The surface covered by the binder lay mainly along a helical stretch near the C-terminus of the copper chaperone CopZ from Bacteroidota, together with neighboring loop residues. The target sequence, which may represent one domain of the protein, was: MKTIIEIQNLKCGGCEKTITDNLSKIAGVSDVVVDHETSTVNLEYVSEDSLRKVIEKLSKLGYPVTGEKNDIGKKATSYVSCMIGKITS

The binder was a helical minibinder of 93 residues that began as: PKKKKFKKKAARLLKALAGLSGSNHQDLIDEAKIMIEELKDDFEDEVDEIKNDGEGDEDAEEEIEELEEEFEKALKELIDETSKLILKKAKNQ

Predicted starting complex, target first:
């Protein structure tokens, strides 16, 4: 099954690396493609449980799905995630 | 009043970052400064949204205090992680 998820706080290419690396570790998730210019994540998933784990991980990384609560803690976490991605590339 | 306290804390942490780098990592410091300013603007926007919730009272003030605590934690985490990355790069040179 394929999906496109629109997320918040996605500002730079470093964020793409962080999201790709973390989502690819989730069982049943593959072909993760992140595009910071459109703020979208494309992926394939095998079950709705896998998709729920993706959405939860995105929120924990600071990139909540559009429409979800985007408090300052999530915005701050996204900045840290972005910085880590830039440094590790 | 809480906005001023936050600005002072952010400025002090930024100066500490600059002292750590000193040389070859100014781009990381500059990026952290940009992110801190964005974080500050987001905090101010969220405070304004809470105040625009109408006749806020004890509930609005409590929400702002919780928001401030989250923002201070986030600022500290950003500075701590940036400092670790700068020091890690300095050792690997």
């Amino acid at each position: 099954m394929k999906t496109i998820i629109e997320i918040q706080n996605l500002k730079c290419g470093g964020c793409e690396k962080t999201i790709t690396d973390n989502l690819s570790k989730i069982a049943g998730v593959s072909d993760v493609v992140v595009d910071h210019e459109t703020s979208t994540v494309n992926l394939e998933y095998v079950s709705e449980d896998s998709l729920r784990k993706v959405i939860e991980k995105l929120s924990k990384l600071g990139y909540p799905v559009t429409g979800e609560k985007n408090d300052i803690g999530k915005k701050a976490t996204s900045y840290v995630s972005c910085m880590i991605g830039k440094i590790t590339s | 009043p809480k906005k001023k306290k936050f600005k002072k804390k952010a400025a002090r942490l930024l100066k500490a970052l600059a002292g750590l780098s000193g040389s070859n990592h100014q781009d990381l410091i500059d990026e952290a400064k940009i992110m801190i300013e964005e974080l500050k603007d987001d905090f101010e926007d969220e405070v304004d949204e809470i105040k625009n919730d109408g006749e806020g009272d004890e509930d609005a003030e409590e929400e702002i205090e919780e928001l401030e605590e989250e923002f201070e934690k986030a600022l500290k985490e950003l500075i701590d992680e940036t400092s670790k990355l700068i020091l890690k790069k300095a050792k690997n040179q």

All structures and binding changes described here are a computational model's predictions, not experimental observations. Each trial made a mutation in the template, meaning the best design so far, and was judged against it. The starting design served as the first template, and the model could not place it on the target with confidence.

The first trial was E81Q, in the binder's third helix. Without a reliable pose, the glutamate had no known partners. Predicted binding was essentially unchanged. Glutamine removed the negative charge while keeping a similar shape, but the placement stayed uncertain and the mutation was not kept.

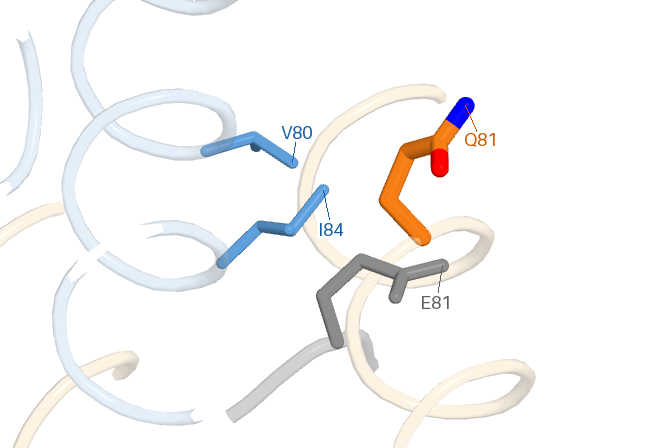
E81Q is shown near target V80 and I84, with the old side chain in gray, the new one in orange and the target's residues in blue. These views use one predicted model apiece and draw its polar contacts as dashes; the discussion ignores those that don't recur across predictions.

L67I, also in helix 3, exchanged a leucine with no assignable contacts for its isomer. The calculation favored neither version. Moving the branch closer to the backbone changed the shape of this greasy side chain without settling the pose, and leucine stayed.

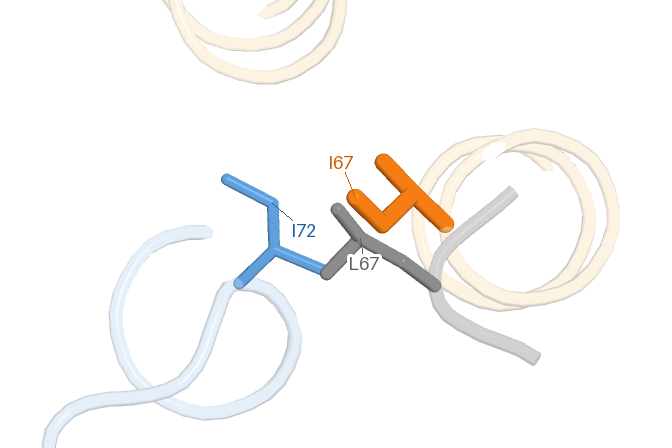
L67I is shown beside target I72.

E70D shortened a glutamate farther along the same helix, whose partners were likewise unknown. By the model, the variant was about as likely to bind as the template. Aspartate held the same charge nearer the backbone and yielded no dependable contacts, so the template stood.

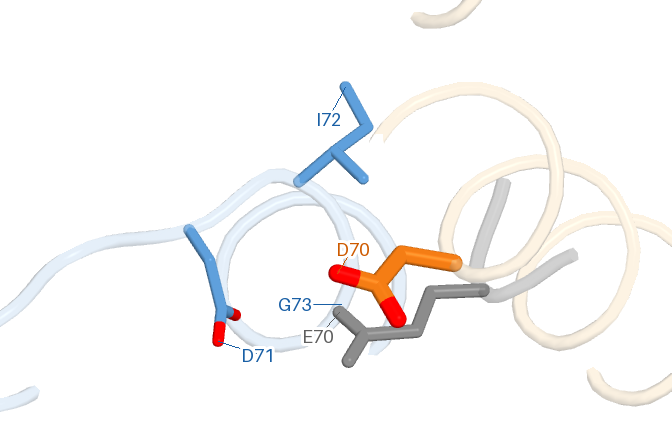
E70D is shown with target D71, I72 and G73.

L85I altered a leucine toward the end of helix 3, again with no established target neighbors. The swap was expected neither to help nor to hurt. It preserved size and hydrophobicity, left the docking unresolved and was dropped.

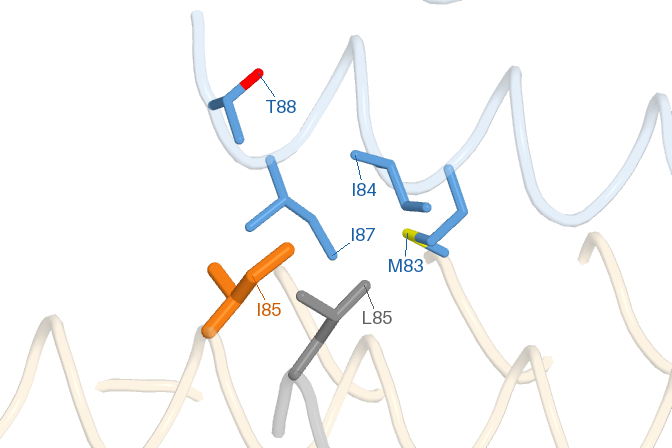
L85I is shown with target M83, I84, I87 and T88.

A32G moved to helix 2 and removed the methyl group of an alanine whose contacts could not be assigned. Predicted binding stayed about the same, and no trustworthy pose emerged. Glycine generally makes a helix less stable, but no such cost was apparent here. Alanine was retained.

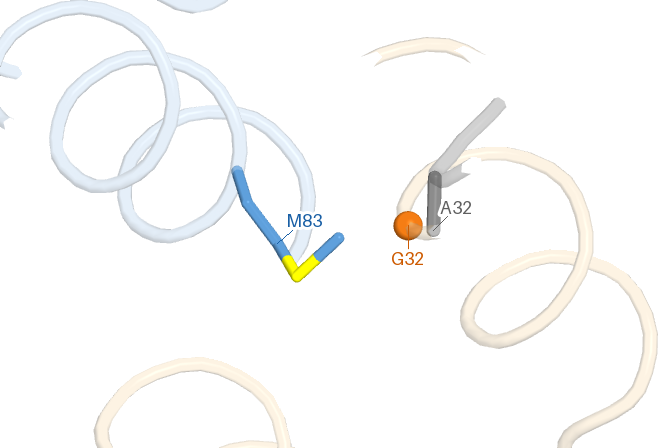
A32G is shown near target M83.

E77K reversed the charge of a helix 3 glutamate with no known partner. The calculation was indifferent to it. The lysine variant could not be placed reliably either, so the trial said little about which charge suited this spot, and it was set aside.

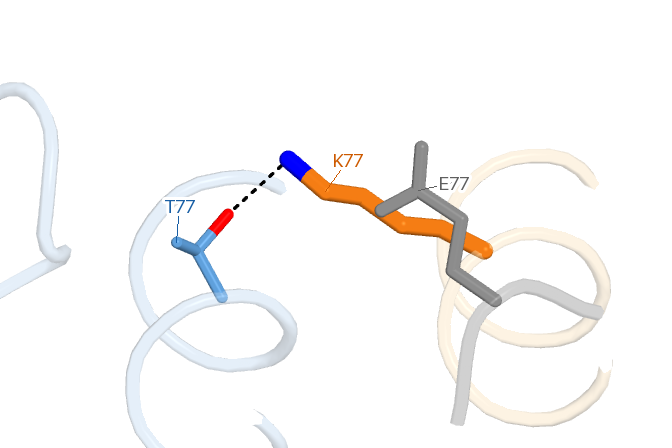
E77K is shown near target T77.

E31D trimmed a helix 2 glutamate, whose contacts were also undefined, by one methylene. Predicted binding was again about level. The pose remained uncertain, and the starting design was still the template.

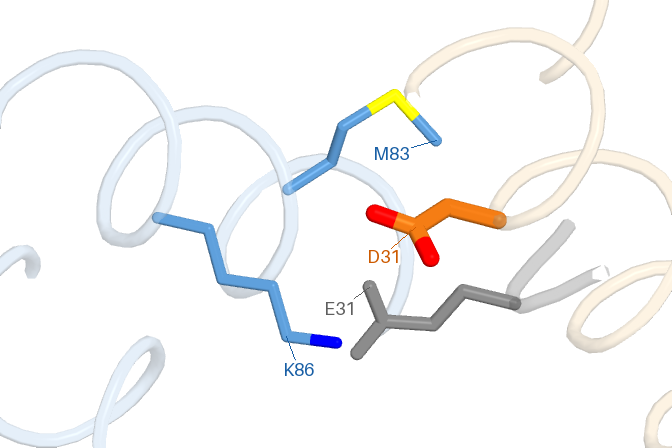
E31D is shown with target M83 and K86.

E38M replaced another helix 2 glutamate without assignable contacts by a methionine. The modelled interface improved, and the binder now took up a confident pose in which M38 packed against target Y79. A flexible, uncharged side chain can lie against a tyrosine ring without the cost of stripping water from a carboxylate, which probably helped to settle the docking. This variant became the template.

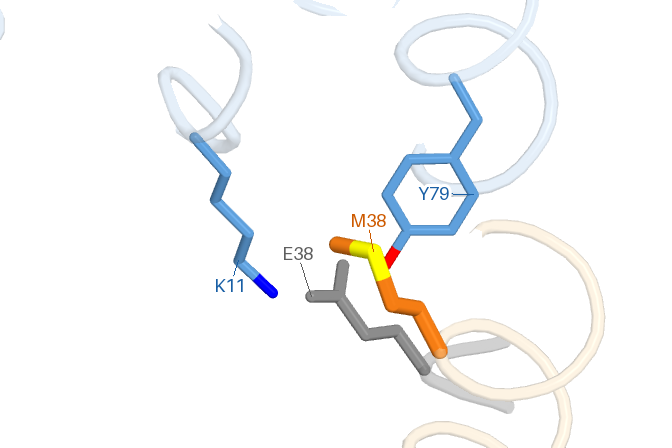
E38M is shown with target K11 and Y79.

E31D was then tried on the new template, where E31 both packed against target K86 and formed a salt bridge with it. Predicted binding was essentially unchanged. D31 kept the salt bridge and gave up the packing, suggesting that the extra methylene contributed little as long as an acid could reach the lysine. Glutamate was kept.

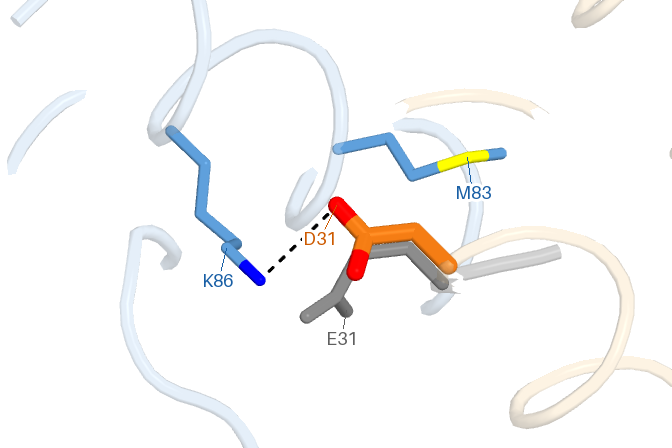
E31D is shown on the M38 template with target M83 and K86.

E46M, in helix 2, replaced a glutamate that formed a salt bridge with target K75. The calculation favored the mutation. M46 packed against target I72 and K75, and binder L39 gained packing against K75 as well. A close approach between two negative charges, binder E70 and target D71, also disappeared. An exposed salt bridge is often worth little because water competes for both partners, whereas lysine's long hydrocarbon stem offers a useful nonpolar surface. The added packing and the eased repulsion plausibly outweighed the lost ion pair. The template now carried E38M/E46M.

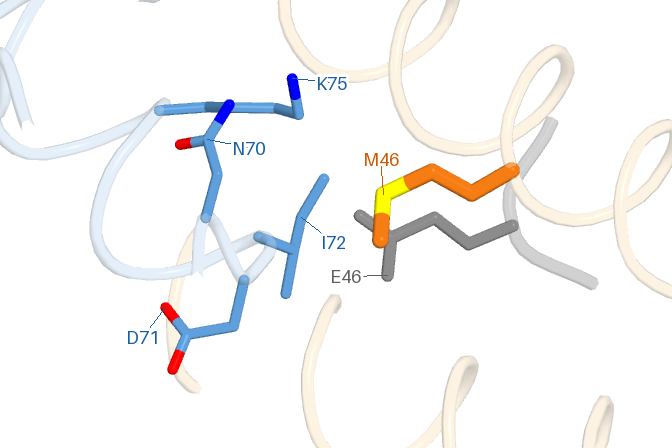
E46M is shown with target N70, D71, I72 and K75.

L78A cut back a helix 3 leucine that only grazed target A76, Y79 and V80. The modelled interface deteriorated. Alanine still brushed A76 and V80 but no longer reached Y79, and over on helix 2, binder M35 lost its packing against target C82 and M83. The leucine may therefore have helped to seat the two helices on the target, showing how a residue with faint contacts of its own can support those of others. L78 stayed.

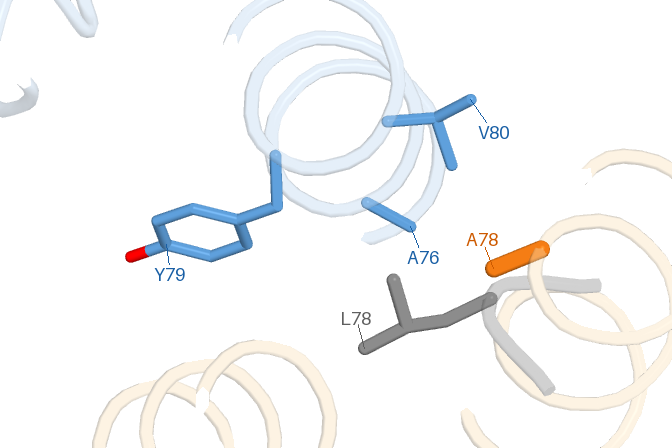
L78A is shown with target A76, Y79 and V80.

M38F put an aromatic ring in place of the methionine that lay against target Y79. The variant was far less likely to bind, by the model, and could no longer be docked with confidence. With no reliable structure the cause could only be inferred, but a broad, rigid ring may not have fitted where a slender chain could bend. Of glutamate, methionine and phenylalanine, only the residue that was both nonpolar and flexible supported a pose, and it was retained.

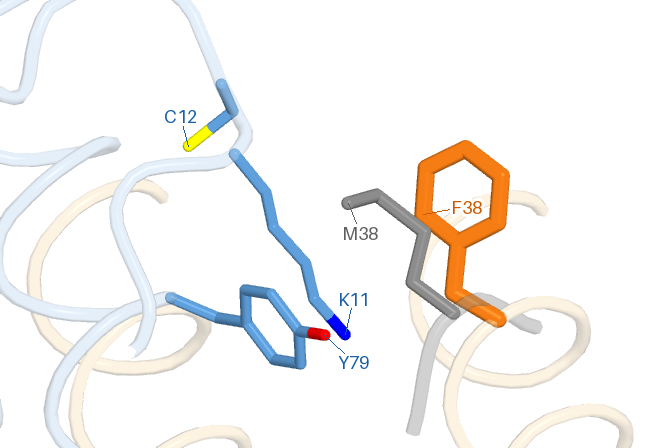
M38F is shown laid onto the template's pose, with target K11, C12 and Y79.

E81L made a hydrophobic substitution in helix 3, where the glutamate packed against target V80. Predicted binding was sharply reduced, and the confident pose was lost. The contacts did not explain this, since leucine would seem a natural neighbor for valine. The position may have needed a polar tip facing solvent, although the earlier E81Q trial, with no pose to disturb, could not test that idea. The template kept E81.

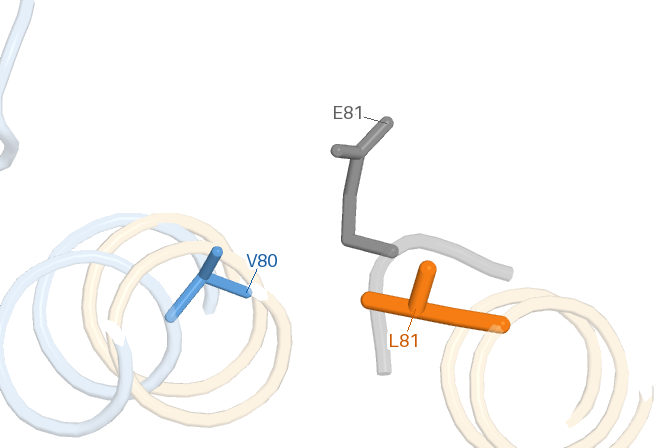
E81L is shown laid onto the template's pose, beside target V80.

M35F changed the helix 2 methionine that nestled against target Y79, C82 and M83. The calculation strongly disfavored it, and no dependable placement survived. Methionine can adapt to the uneven space between neighboring side chains, and phenylalanine was probably too bulky or too stiff to do the same. The mutation was discarded.

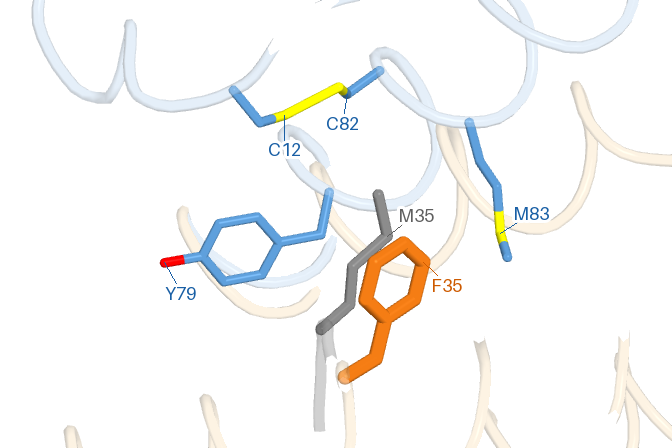
M35F is shown laid onto the template's pose, with target C12, Y79, C82 and M83.

K7V replaced a lysine in helix 1 that made no consistent contact with the target. The mutation was expected to make little difference. Valine found no steady partner either, as would suit a position away from the interface, and the lysine remained.

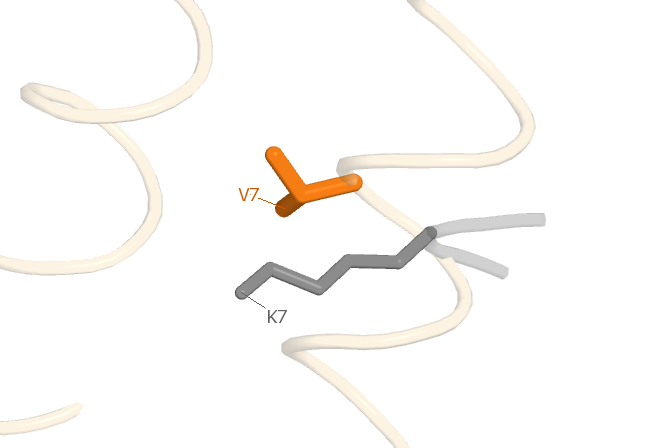
K7V is shown with no target residue close enough to be drawn.

T82L, in helix 3, exchanged a threonine that packed against target M83 for a leucine. The modelled interface improved greatly. L82 packed against the same methionine, while binder L78, one turn away, now rested properly against target Y79. Leucine offers more nonpolar surface than threonine and is better suited to a helix, so it likely filled the space beside M83 more fully and steadied this part of the binder. The mutation was kept.

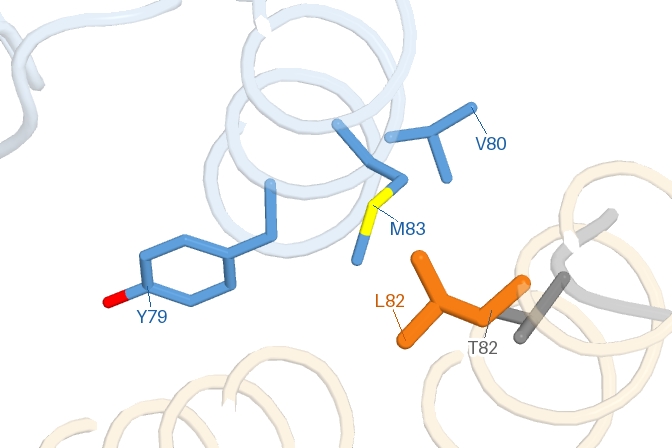
T82L is shown with target Y79, V80 and M83.

The best design overall was thus E38M/E46M/T82L, which had a confident modelled interface and was predicted to be far more likely to bind than the starting design. Its sequence was: PKKKKFKKKAARLLKALAGLSGSNHQDLIDEAKIMIEMLKDDFEDMVDEIKNDGEGDEDAEEEIEELEEEFEKALKELIDELSKLILKKAKNQ

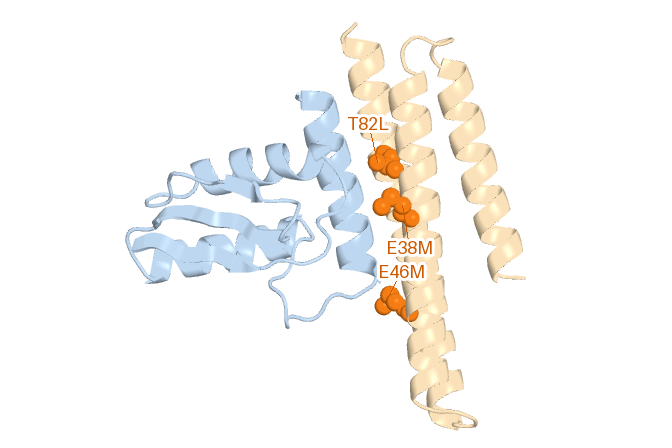
The whole final complex is shown with the target in pale blue, the binder in pale orange and the side chains of the E38M/E46M/T82L mutations as orange spheres.

Taken together, the predictions favored a binder that laid nonpolar side chains from two helices along the target's helical face. At the center, target Y79 was surrounded by binder M35, M38, L39 and L78, while target M83 was covered chiefly by binder M35, L82 and L85. At one end, binder L39, M46, L67 and A74 gathered around target I72. At the other, binder L28 and K89 met target I87. The calculation preferred flexible methionines at binder positions 35, 38 and 46, and leucines over the smaller residues tried at 78 and 82.

Charged residues bordered this patch. An acid at binder position 31 paired with target K86, with glutamate and aspartate serving about equally. Binder D42 formed a salt bridge with target K11 and a hydrogen bond to target Y79, although it was never varied, so its contribution was untested.

The predictions argued against phenylalanine at binder positions 35 and 38, against shrinking L78 to alanine, and against glutamate at 38 or 46 where methionine could pack. They also hinted that binder acids were best kept clear of target D71. Added hydrophobicity was not favored everywhere, since leucine in place of binder E81 cost the pose. What the model rewarded was nonpolar side chains of the right size and flexibility against target I72, Y79 and M83, with polar residues preserved at the rim.